The surface our binder covers is a patch of strands and neighboring loops on a DUF5994 family protein from Nocardioides. It offers a phenylalanine, some valines and leucines, and several positively charged arginines. The binder is a nanobody that meets this patch mainly through its CDR2 and CDR3 loops. Every structure and binding effect here is computed, and none is measured.

Here is the target: MVTSIGPTPTTPRVALRLRMLDDAGGDRGPHGYWWPQSRDLPLELADLVDGMPPAWGNVLRAVYSPPDWDQRVRRVPVARGTIKTGCFPDDDTQRMQLLMWDHRLLSIVVIPAGSDADEAALTLSRGSGHDEARGGA

And here is the starting nanobody: EVQLVESGGGLVQPGRSLTLSCAASGFTVSDYDMGWYRQAPGKQRELVAAIVDEIKKYADSVKGRFTISRDNAKNSIYLQMNSLRPEDTALYYCARLSDSPDFEPDVWGQGTQVTVSS

Co-folded model of the target and the binder:
């Protein structure tokens, strides 16, 4: 009888928390806002890629920021195969760049998984596609 | 044999520009991620710029001043360095980036010296 411990229980997953911006300012980005459910890069990137709205197409590569994630990985399994990934130590935090099948570059704001839920939901729902100068307080 | 050969270094005054070139042989540049690194005396070698397909990344200290580019027809990469400052003085290396998650270089050039002084 296999009564061995199965996979460690995890917090129940919810639907992908992603908002893509149809009217983003071209190369200026950001092109979307994403609130991952954990710091587990393989798990969360697969959720993003597999859940990407079909109109946006397939993701070829992702470049992530090391402080956002608990792992450093070169490849992430996804439903359609494997996404090639990488990171640079000094890259901007809370950003992910995606290379799409048609060679478009998308910049995604990564809302930290552990953010206050009300703040994260607000950022997800109201984030702009245009860079703004950092305002005062 | 796999080789990277840098050129274009020199002595320049602050505020001037230089273009560094890196010619690759023994492999096709478009098949690999590539980068420029620099090492000032007494300091660790640091990433200056990297090109990963169409994705370009820069060290904070050079953003807006330096531009990395690739010319696949010449099997080469370049570093355009504008508004040079004394702190840009270093030995600059071209590198081929490995398949590691942090893009650790697996091939290095010999380096080309850039000296910025009055």
């Amino acid at each position: 009888m296999v009564t061995s411990i199965g996979p460690t229980p995890t917090t129940p997953r919810v639907a992908l928390r992603l908002r893509m911006l149809d009217d983003a300012g071209g190369d200026r980005g950001p092109h979307g806002y994403w609130w991952p459910q954990s710091r587990d890069l393989p798990l969360e990137l697969a959720d993003l890629v597999d859940g990407m709205p079909p109109a946006w197409g397939n993701v070829l590569r992702a470049v992530y920021s090391p402080p956002d994630w608990d792992q450093r990985v070169r490849r992430v399994p996804v439903a359609r195969g494997t996404i090639k990934t990488g990171c640079f130590p000094d890259d901007d935090t809370q950003r992910m760049q995606l290379l799409m099948w048609d060679h478009r570059l998308l910049s995604i704001v990564v809302i930290p998984a552990g953010s206050d839920a009300d703040e994260a939901a607000l950022t997800l729902s109201r984030g702009s596609g245009h860079d703004e100068a950092r305002g005062g307080a | 044999e796999v080789q990277l050969v840098e050129s274009g270094g020199g002595l320049v005054q602050p505020g001037r520009s230089l273009t560094l070139s890196c010619a690759a042989s023994g492999f096709t540049v478009s098949d690999y991620d590539m980068g420029w690194y620099r090492q000032a005396p007494g300091k660790q070698r640091e990433l200056v710029a990297a090109i990963v397909d169409e994705i370009k990344k820069y060290a904070d200290s050079v953003k807006g001043r330096f531009t990395i580019s690739r010319d696949n027809a010449k099997n080469s990469i370049y570093l355009q360095m504008n508004s040079l400052r004394p702190e840009d003085t270093a030995l600059y290396y071209c590198a081929r980036l490995s398949d590691s998650p942090d893009f650790e270089p697996d091939v290095w050039g010999q380096g080309t010296q850039v000296t910025v002084s009055s």

We compare each mutant with the baseline, the best design so far. Swaps are always in the binder, and the residues they touch belong to the target.

We begin in CDR3, with D102R and F103I. D102 only grazes the target's C87, while F103 rests against R74, G86, C87 and F88. Predicted affinity falls sharply, and the mutant has no reliable pose. Reversing a charge near target arginines could be costly, as could replacing the ring with a branched side chain.

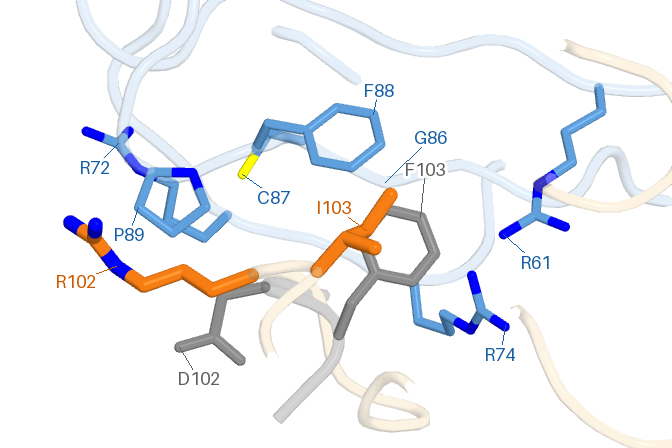
F103I and D102R near target R74, C87 and F88, with old side chains gray, new ones orange and target residues blue. The close-ups each come from a single predicted structure, whose polar contacts are dashed; the text follows the consensus of the predictions, so the two can differ.

Now take P101D with F103Q. P101 lies against the target's R72 and V73 and shares a backbone hydrogen bond with C87; F103 sits as before. Predicted binding is improved, and this becomes the baseline. D101 hydrogen-bonds to the backbone of R74, Q103 bonds to R74 and the backbone of C87, and the binder's D99 gains a salt bridge to K84. Polar groups probably suit this stretch of arginines and accessible backbone.

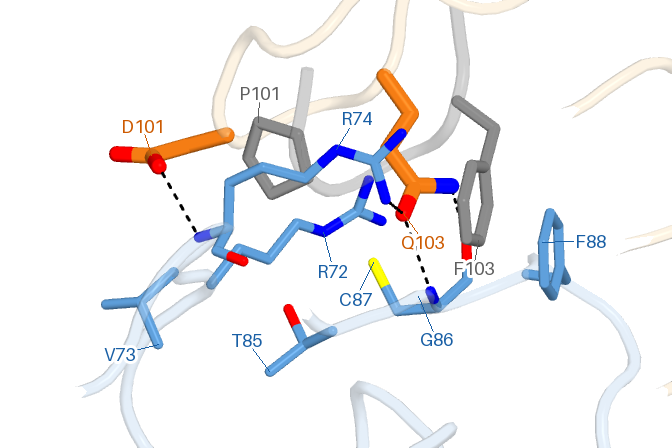
F103Q and P101D beside target R72, V73, R74 and C87.

Next come I55M, K57W, S100Q and D101L. I55 touches the target's V63, Q97 and L99, K57 meets V63, F88 and Q97, S100 brushes R74, and D101 bonds to its backbone. The set is computed to be strongly unfavorable. No dependable complex emerges, perhaps because hydrogen bonds are lost while bulk is added.

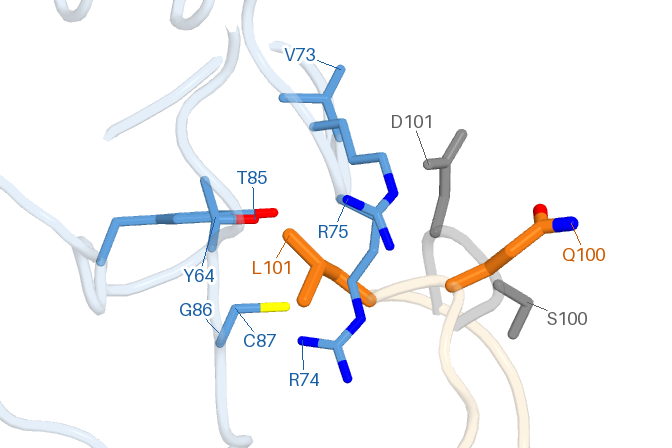
D101L and S100Q, overlaid on the baseline pose, near target V73, R74 and R75.

Consider I55L, K57D, A59D and D99Y. I55 and K57 sit against the target's V63, A59 has no steady partner, and D99 forms salt bridges with R74, R75 and K84. Predicted affinity is far lower, with no trustworthy placement. Tyrosine cannot keep those salt bridges, which is one plausible cause.

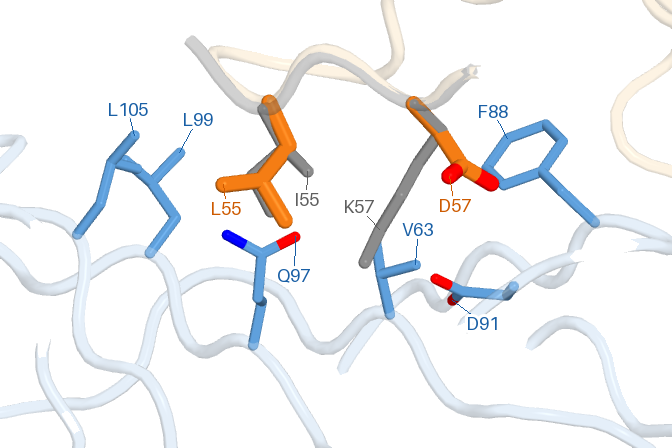
K57D and I55L, overlaid on the baseline pose, near target V63, F88 and D91.

What about A50I, V52E, S100V and Q103Y? A50 and V52 both touch the target's F88, V52 also meets R61 and V63, S100 skims R74, and Q103 bonds to R74 and C87. These swaps are predicted to destabilize the complex severely. The pose is uncertain, but extra bulk and a charge beside F88 may spoil a nonpolar fit.

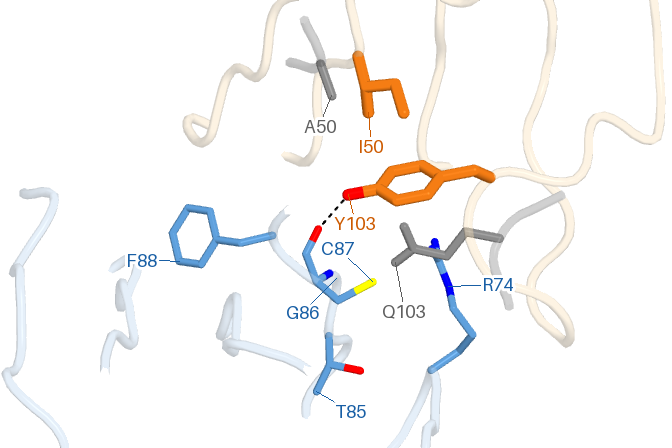
Q103Y and A50I with target R74, G86 and F88.

Then we have L97W and S100Q, where the old residues make only glancing contact with the target's F88 and R74, respectively. Predicted binding is greatly reduced, and no clear pose remains. Such light contacts do not explain the loss, though tryptophan may lack room.

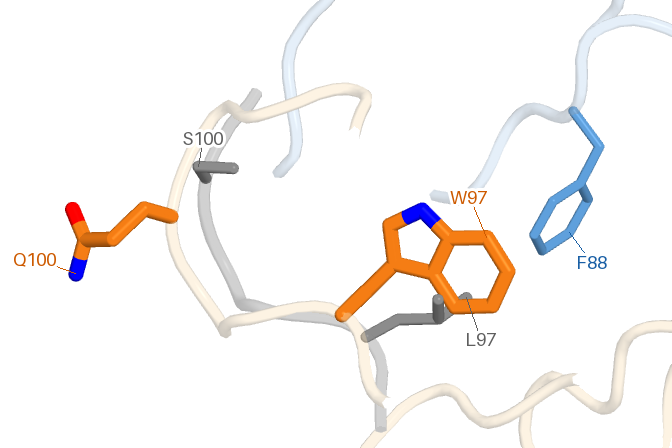
L97W and S100Q with target F88.

Another mutant combines E54L, A59V, D101P and Q103Y. E54 touches the target's L99 and hydrogen-bonds to its H103, A59 has no lasting contact, and D101 and Q103 both bond to R74. Predicted affinity rises, so all four swaps enter the baseline. L54 lies against target L99, H103 and L105, while V59 still has no partner. P101 recovers the backbone bond to C87, and Y103 bonds to R61 and R74 while reaching F88. Leucine among leucines is a plausible gain, although this comparison cannot divide the credit.

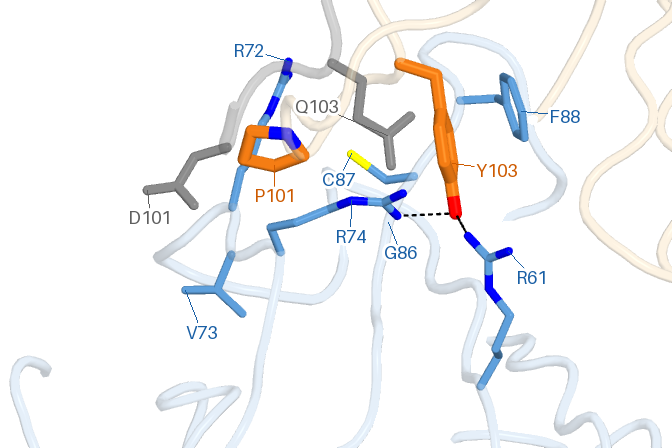
Q103Y and D101P among target R61, R74, C87 and F88.

From there we try A50L, L97D, P101N and Y103W. A50 and L97 touch the target's F88, P101 bonds to C87, and Y103 bonds to R61 and R74. The combination is computed to be very unfavorable. L50 still meets F88, D97 pairs with R74, and N101 bonds to that arginine's backbone, but W103 lacks the tyrosine's hydrogen bonds. Binder positions 52, 97 and 103 all let go of F88, which likely outweighs the new contacts.

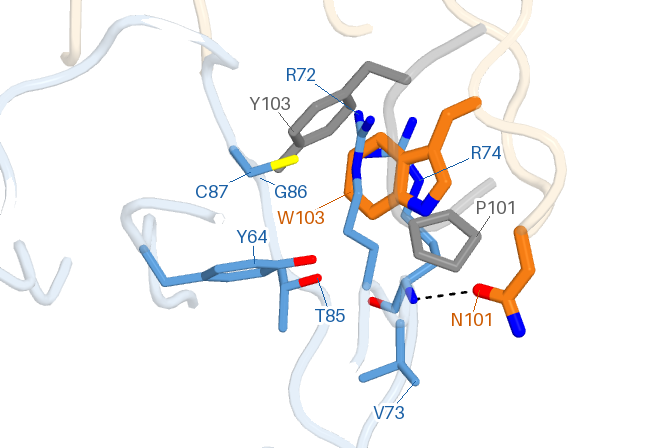
Y103W and P101N near target R72, V73 and R74, with the old binder overlaid on the new pose.

Now look at D53E and S100A. D53 forms a salt bridge with the target's R61 and touches its L99, while S100 grazes R74. Predicted binding is essentially unchanged, and we keep the baseline. E53 makes the same contacts and A100 still grazes R74, suggesting that a longer acid fits and the serine hydroxyl adds little.

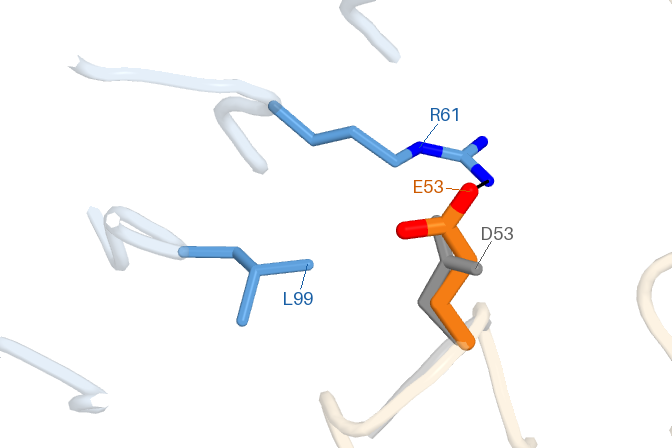
D53E beside target R61 and L99.

We turn to D33W, K57H, D99Y and S100I. D33 pairs with the target's R61 and R74, K57 with D91, and D99 with R74 and R75; S100 hardly reaches R74. Predicted affinity falls steeply, leaving no credible pose. Removing two acids that face arginines is a likely reason.

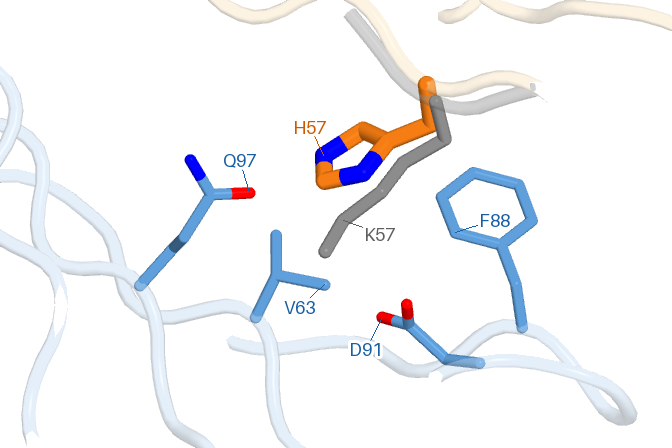
K57H, overlaid on the baseline pose, near target V63, F88, D91 and Q97.

In I55S with P101L, the old isoleucine touches the target's V63, and the proline meets R72, V73 and C87. The pair is predicted to destabilize the complex greatly, and the binder's placement becomes unclear. Serine may give up nonpolar contact, while leucine may fit the CDR3 loop poorly.

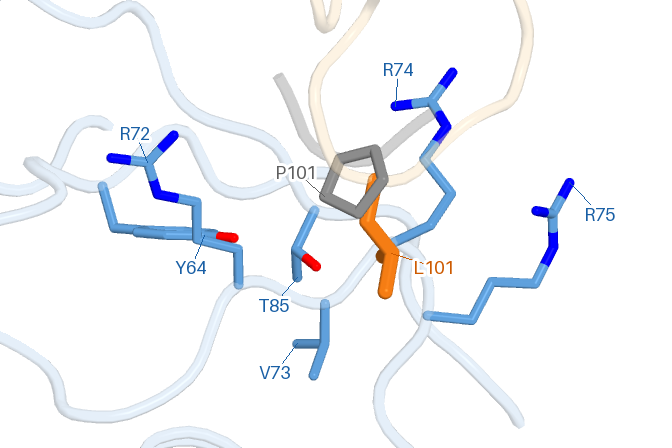
P101L, overlaid on the baseline pose, near target R72, V73 and R74.

Next are D53T, L97K, S100N and D102L. D53 pairs with the target's R61, L97 rests on F88, and S100 and D102 make only faint contacts. Predicted affinity is much lower, without a convincing pose. Losing two acids and adding a lysine probably works against this arginine-rich site.

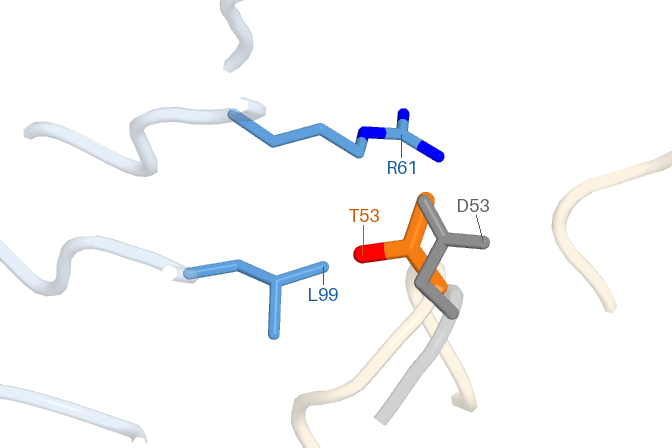
D53T, overlaid on the baseline pose, with target R61 and L99.

Suppose we make L54G, K56T, K57R and P101V. L54 touches the target's L99, H103 and L105, K56 has no steady partner, K57 meets V63, F88, D91 and Q97, and P101 lies on R72 and V73. This is computed to be highly unfavorable. There is no reliable structure to inspect, but glycine would surrender the leucine's packing and might loosen CDR2.

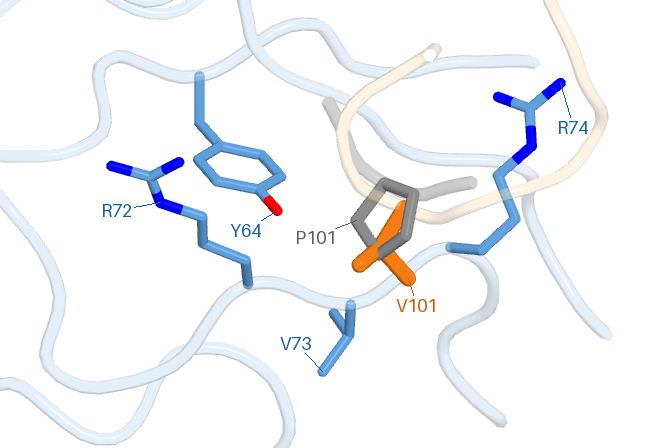
P101V, overlaid on the baseline pose, near target R72, V73 and R74.

And D53G with S100D? D53 contacts the target's R61 and L99, and S100 just brushes R74. Predicted binding is sharply reduced, and the pose is unresolved. Glycine may make CDR2 too flexible, or another acid may disturb an already acidic CDR3.

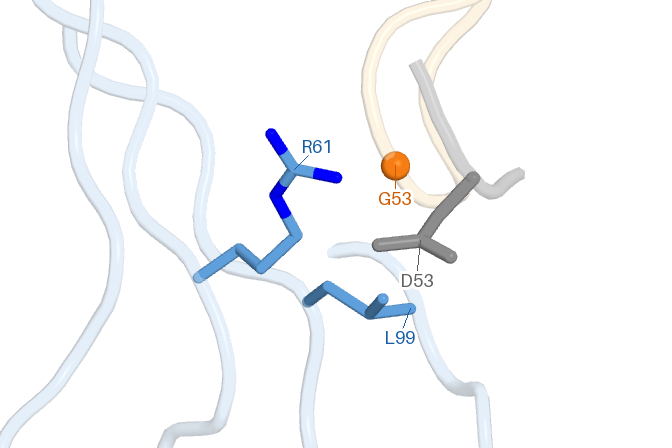
D53G, overlaid on the baseline pose, with target R61 and L99.

Now we make P101D and Y103Q. P101 has its backbone bond to the target's C87, and Y103 bonds to R61 and R74. The pair is predicted to stabilize the complex and joins the baseline. D101 bonds to the backbone of R74, while Q103 bonds to R74 and lies along G86, C87 and F88. The binder's D53 loses its salt bridge to R61, so that bridge appears dispensable. Polar contacts around R74 again offer a likely explanation for the gain.

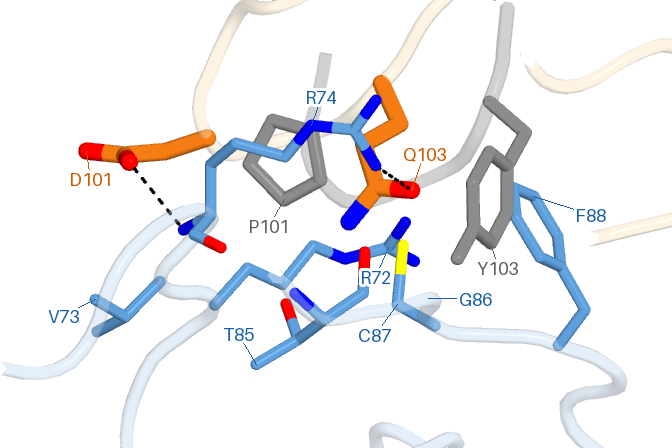
Y103Q and P101D with target V73, R74, C87 and F88.

Take D101T and D102P. D101 touches the target's V73 and bonds to R74, and the backbone of D102 bonds to R72. Predicted affinity falls a long way. P102 lies against R72, V73 and R74, but T101 has no stable contact, and the binder's L97 leaves F88. Lost negative charge and a reshaped loop could both contribute.

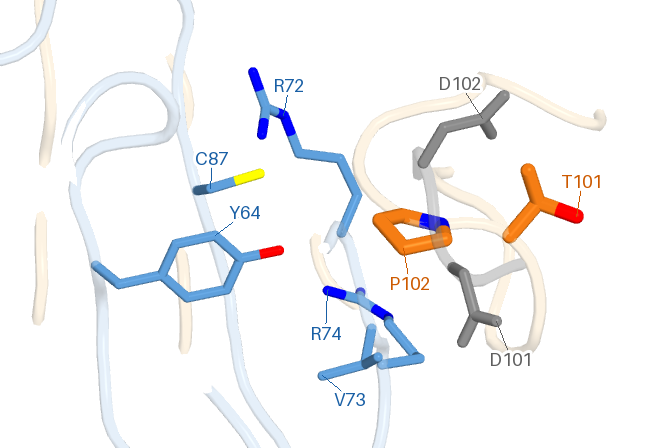
D102P and D101T near target R72, V73 and R74.

With D33E and L97Y, we alter the acid that bridges the target's R61 and R74 and a leucine that touches F88. The result is computed to be strongly unfavorable, with no secure pose. Charge is preserved, so the trouble may be size, whether the longer acid or the larger ring.

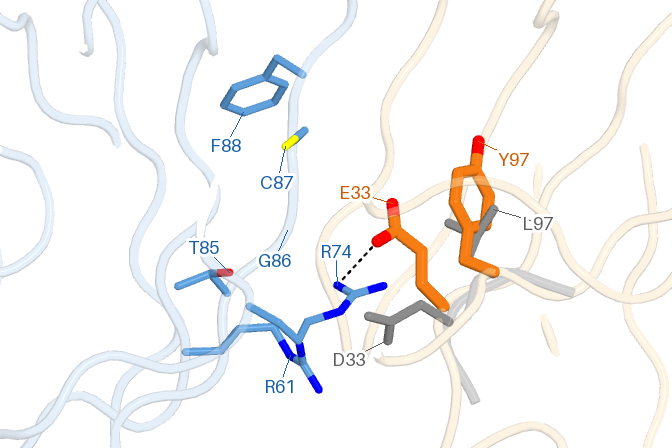
D33E and L97Y with target R61, R74 and F88.

Then come D33Q and I55Y. D33 holds those same arginines, and I55 touches the target's V63, Q97 and L99. Predicted affinity is far lower. Q33 now lies against G86 and F88 and bonds to the backbone of C87, while Y55 packs broadly and bonds to D91. These contacts apparently cannot repay the salt bridges lost at position 33, though the tyrosine may also displace its neighbors.

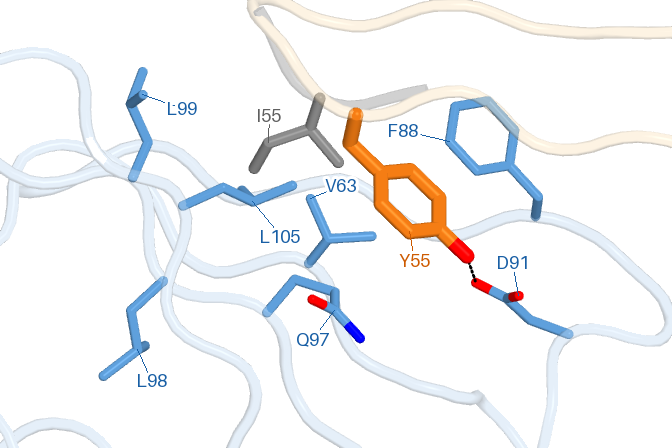
I55Y among target V63, F88, D91, Q97 and L105.

The best design overall therefore carries E54L, A59V, P101D and F103Q, and its predicted affinity is far higher than at the start. It differs from our first improved mutant only by E54L and A59V, which supports that pair too, although neither swap appears alone.

Here is its sequence: EVQLVESGGGLVQPGRSLTLSCAASGFTVSDYDMGWYRQAPGKQRELVAAIVDLIKKYVDSVKGRFTISRDNAKNSIYLQMNSLRPEDTALYYCARLSDSDDQEPDVWGQGTQVTVSS

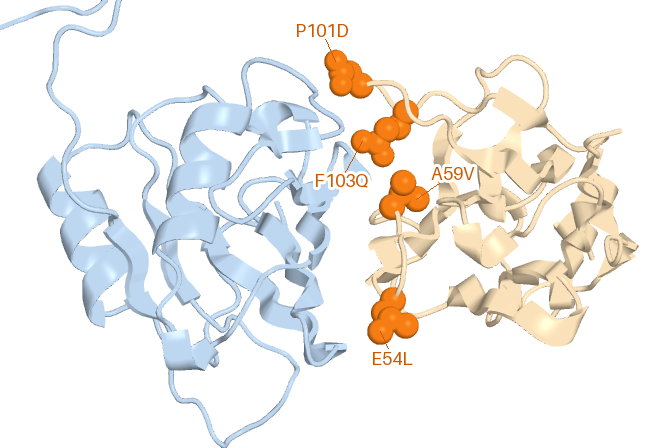
The whole final complex, with the target pale blue, the binder pale orange and the side chains changed from the start as orange spheres.

So what does this target want? The predictions favor aspartates at binder positions 33 and 99, facing the target's R61, R74 and R75, with aspartate at 101 and glutamine at 103 together hydrogen-bonding around R74. They favor modest nonpolar side chains at binder positions 47, 50, 52 and 97 around the target's F88, and leucine at 54 and isoleucine at 55 over the strands bearing its V63 and L99. The best design also keeps lysine at 57, within reach of a target aspartate, and an acid at 53.

The changes to avoid, on these predictions, are stripping away the acids, crowding F88 with bulky or newly charged side chains, and putting glycine at binder position 53 or 54. Each warning comes from swaps made in combination, so it is firmer as a pattern than as a verdict on any one residue.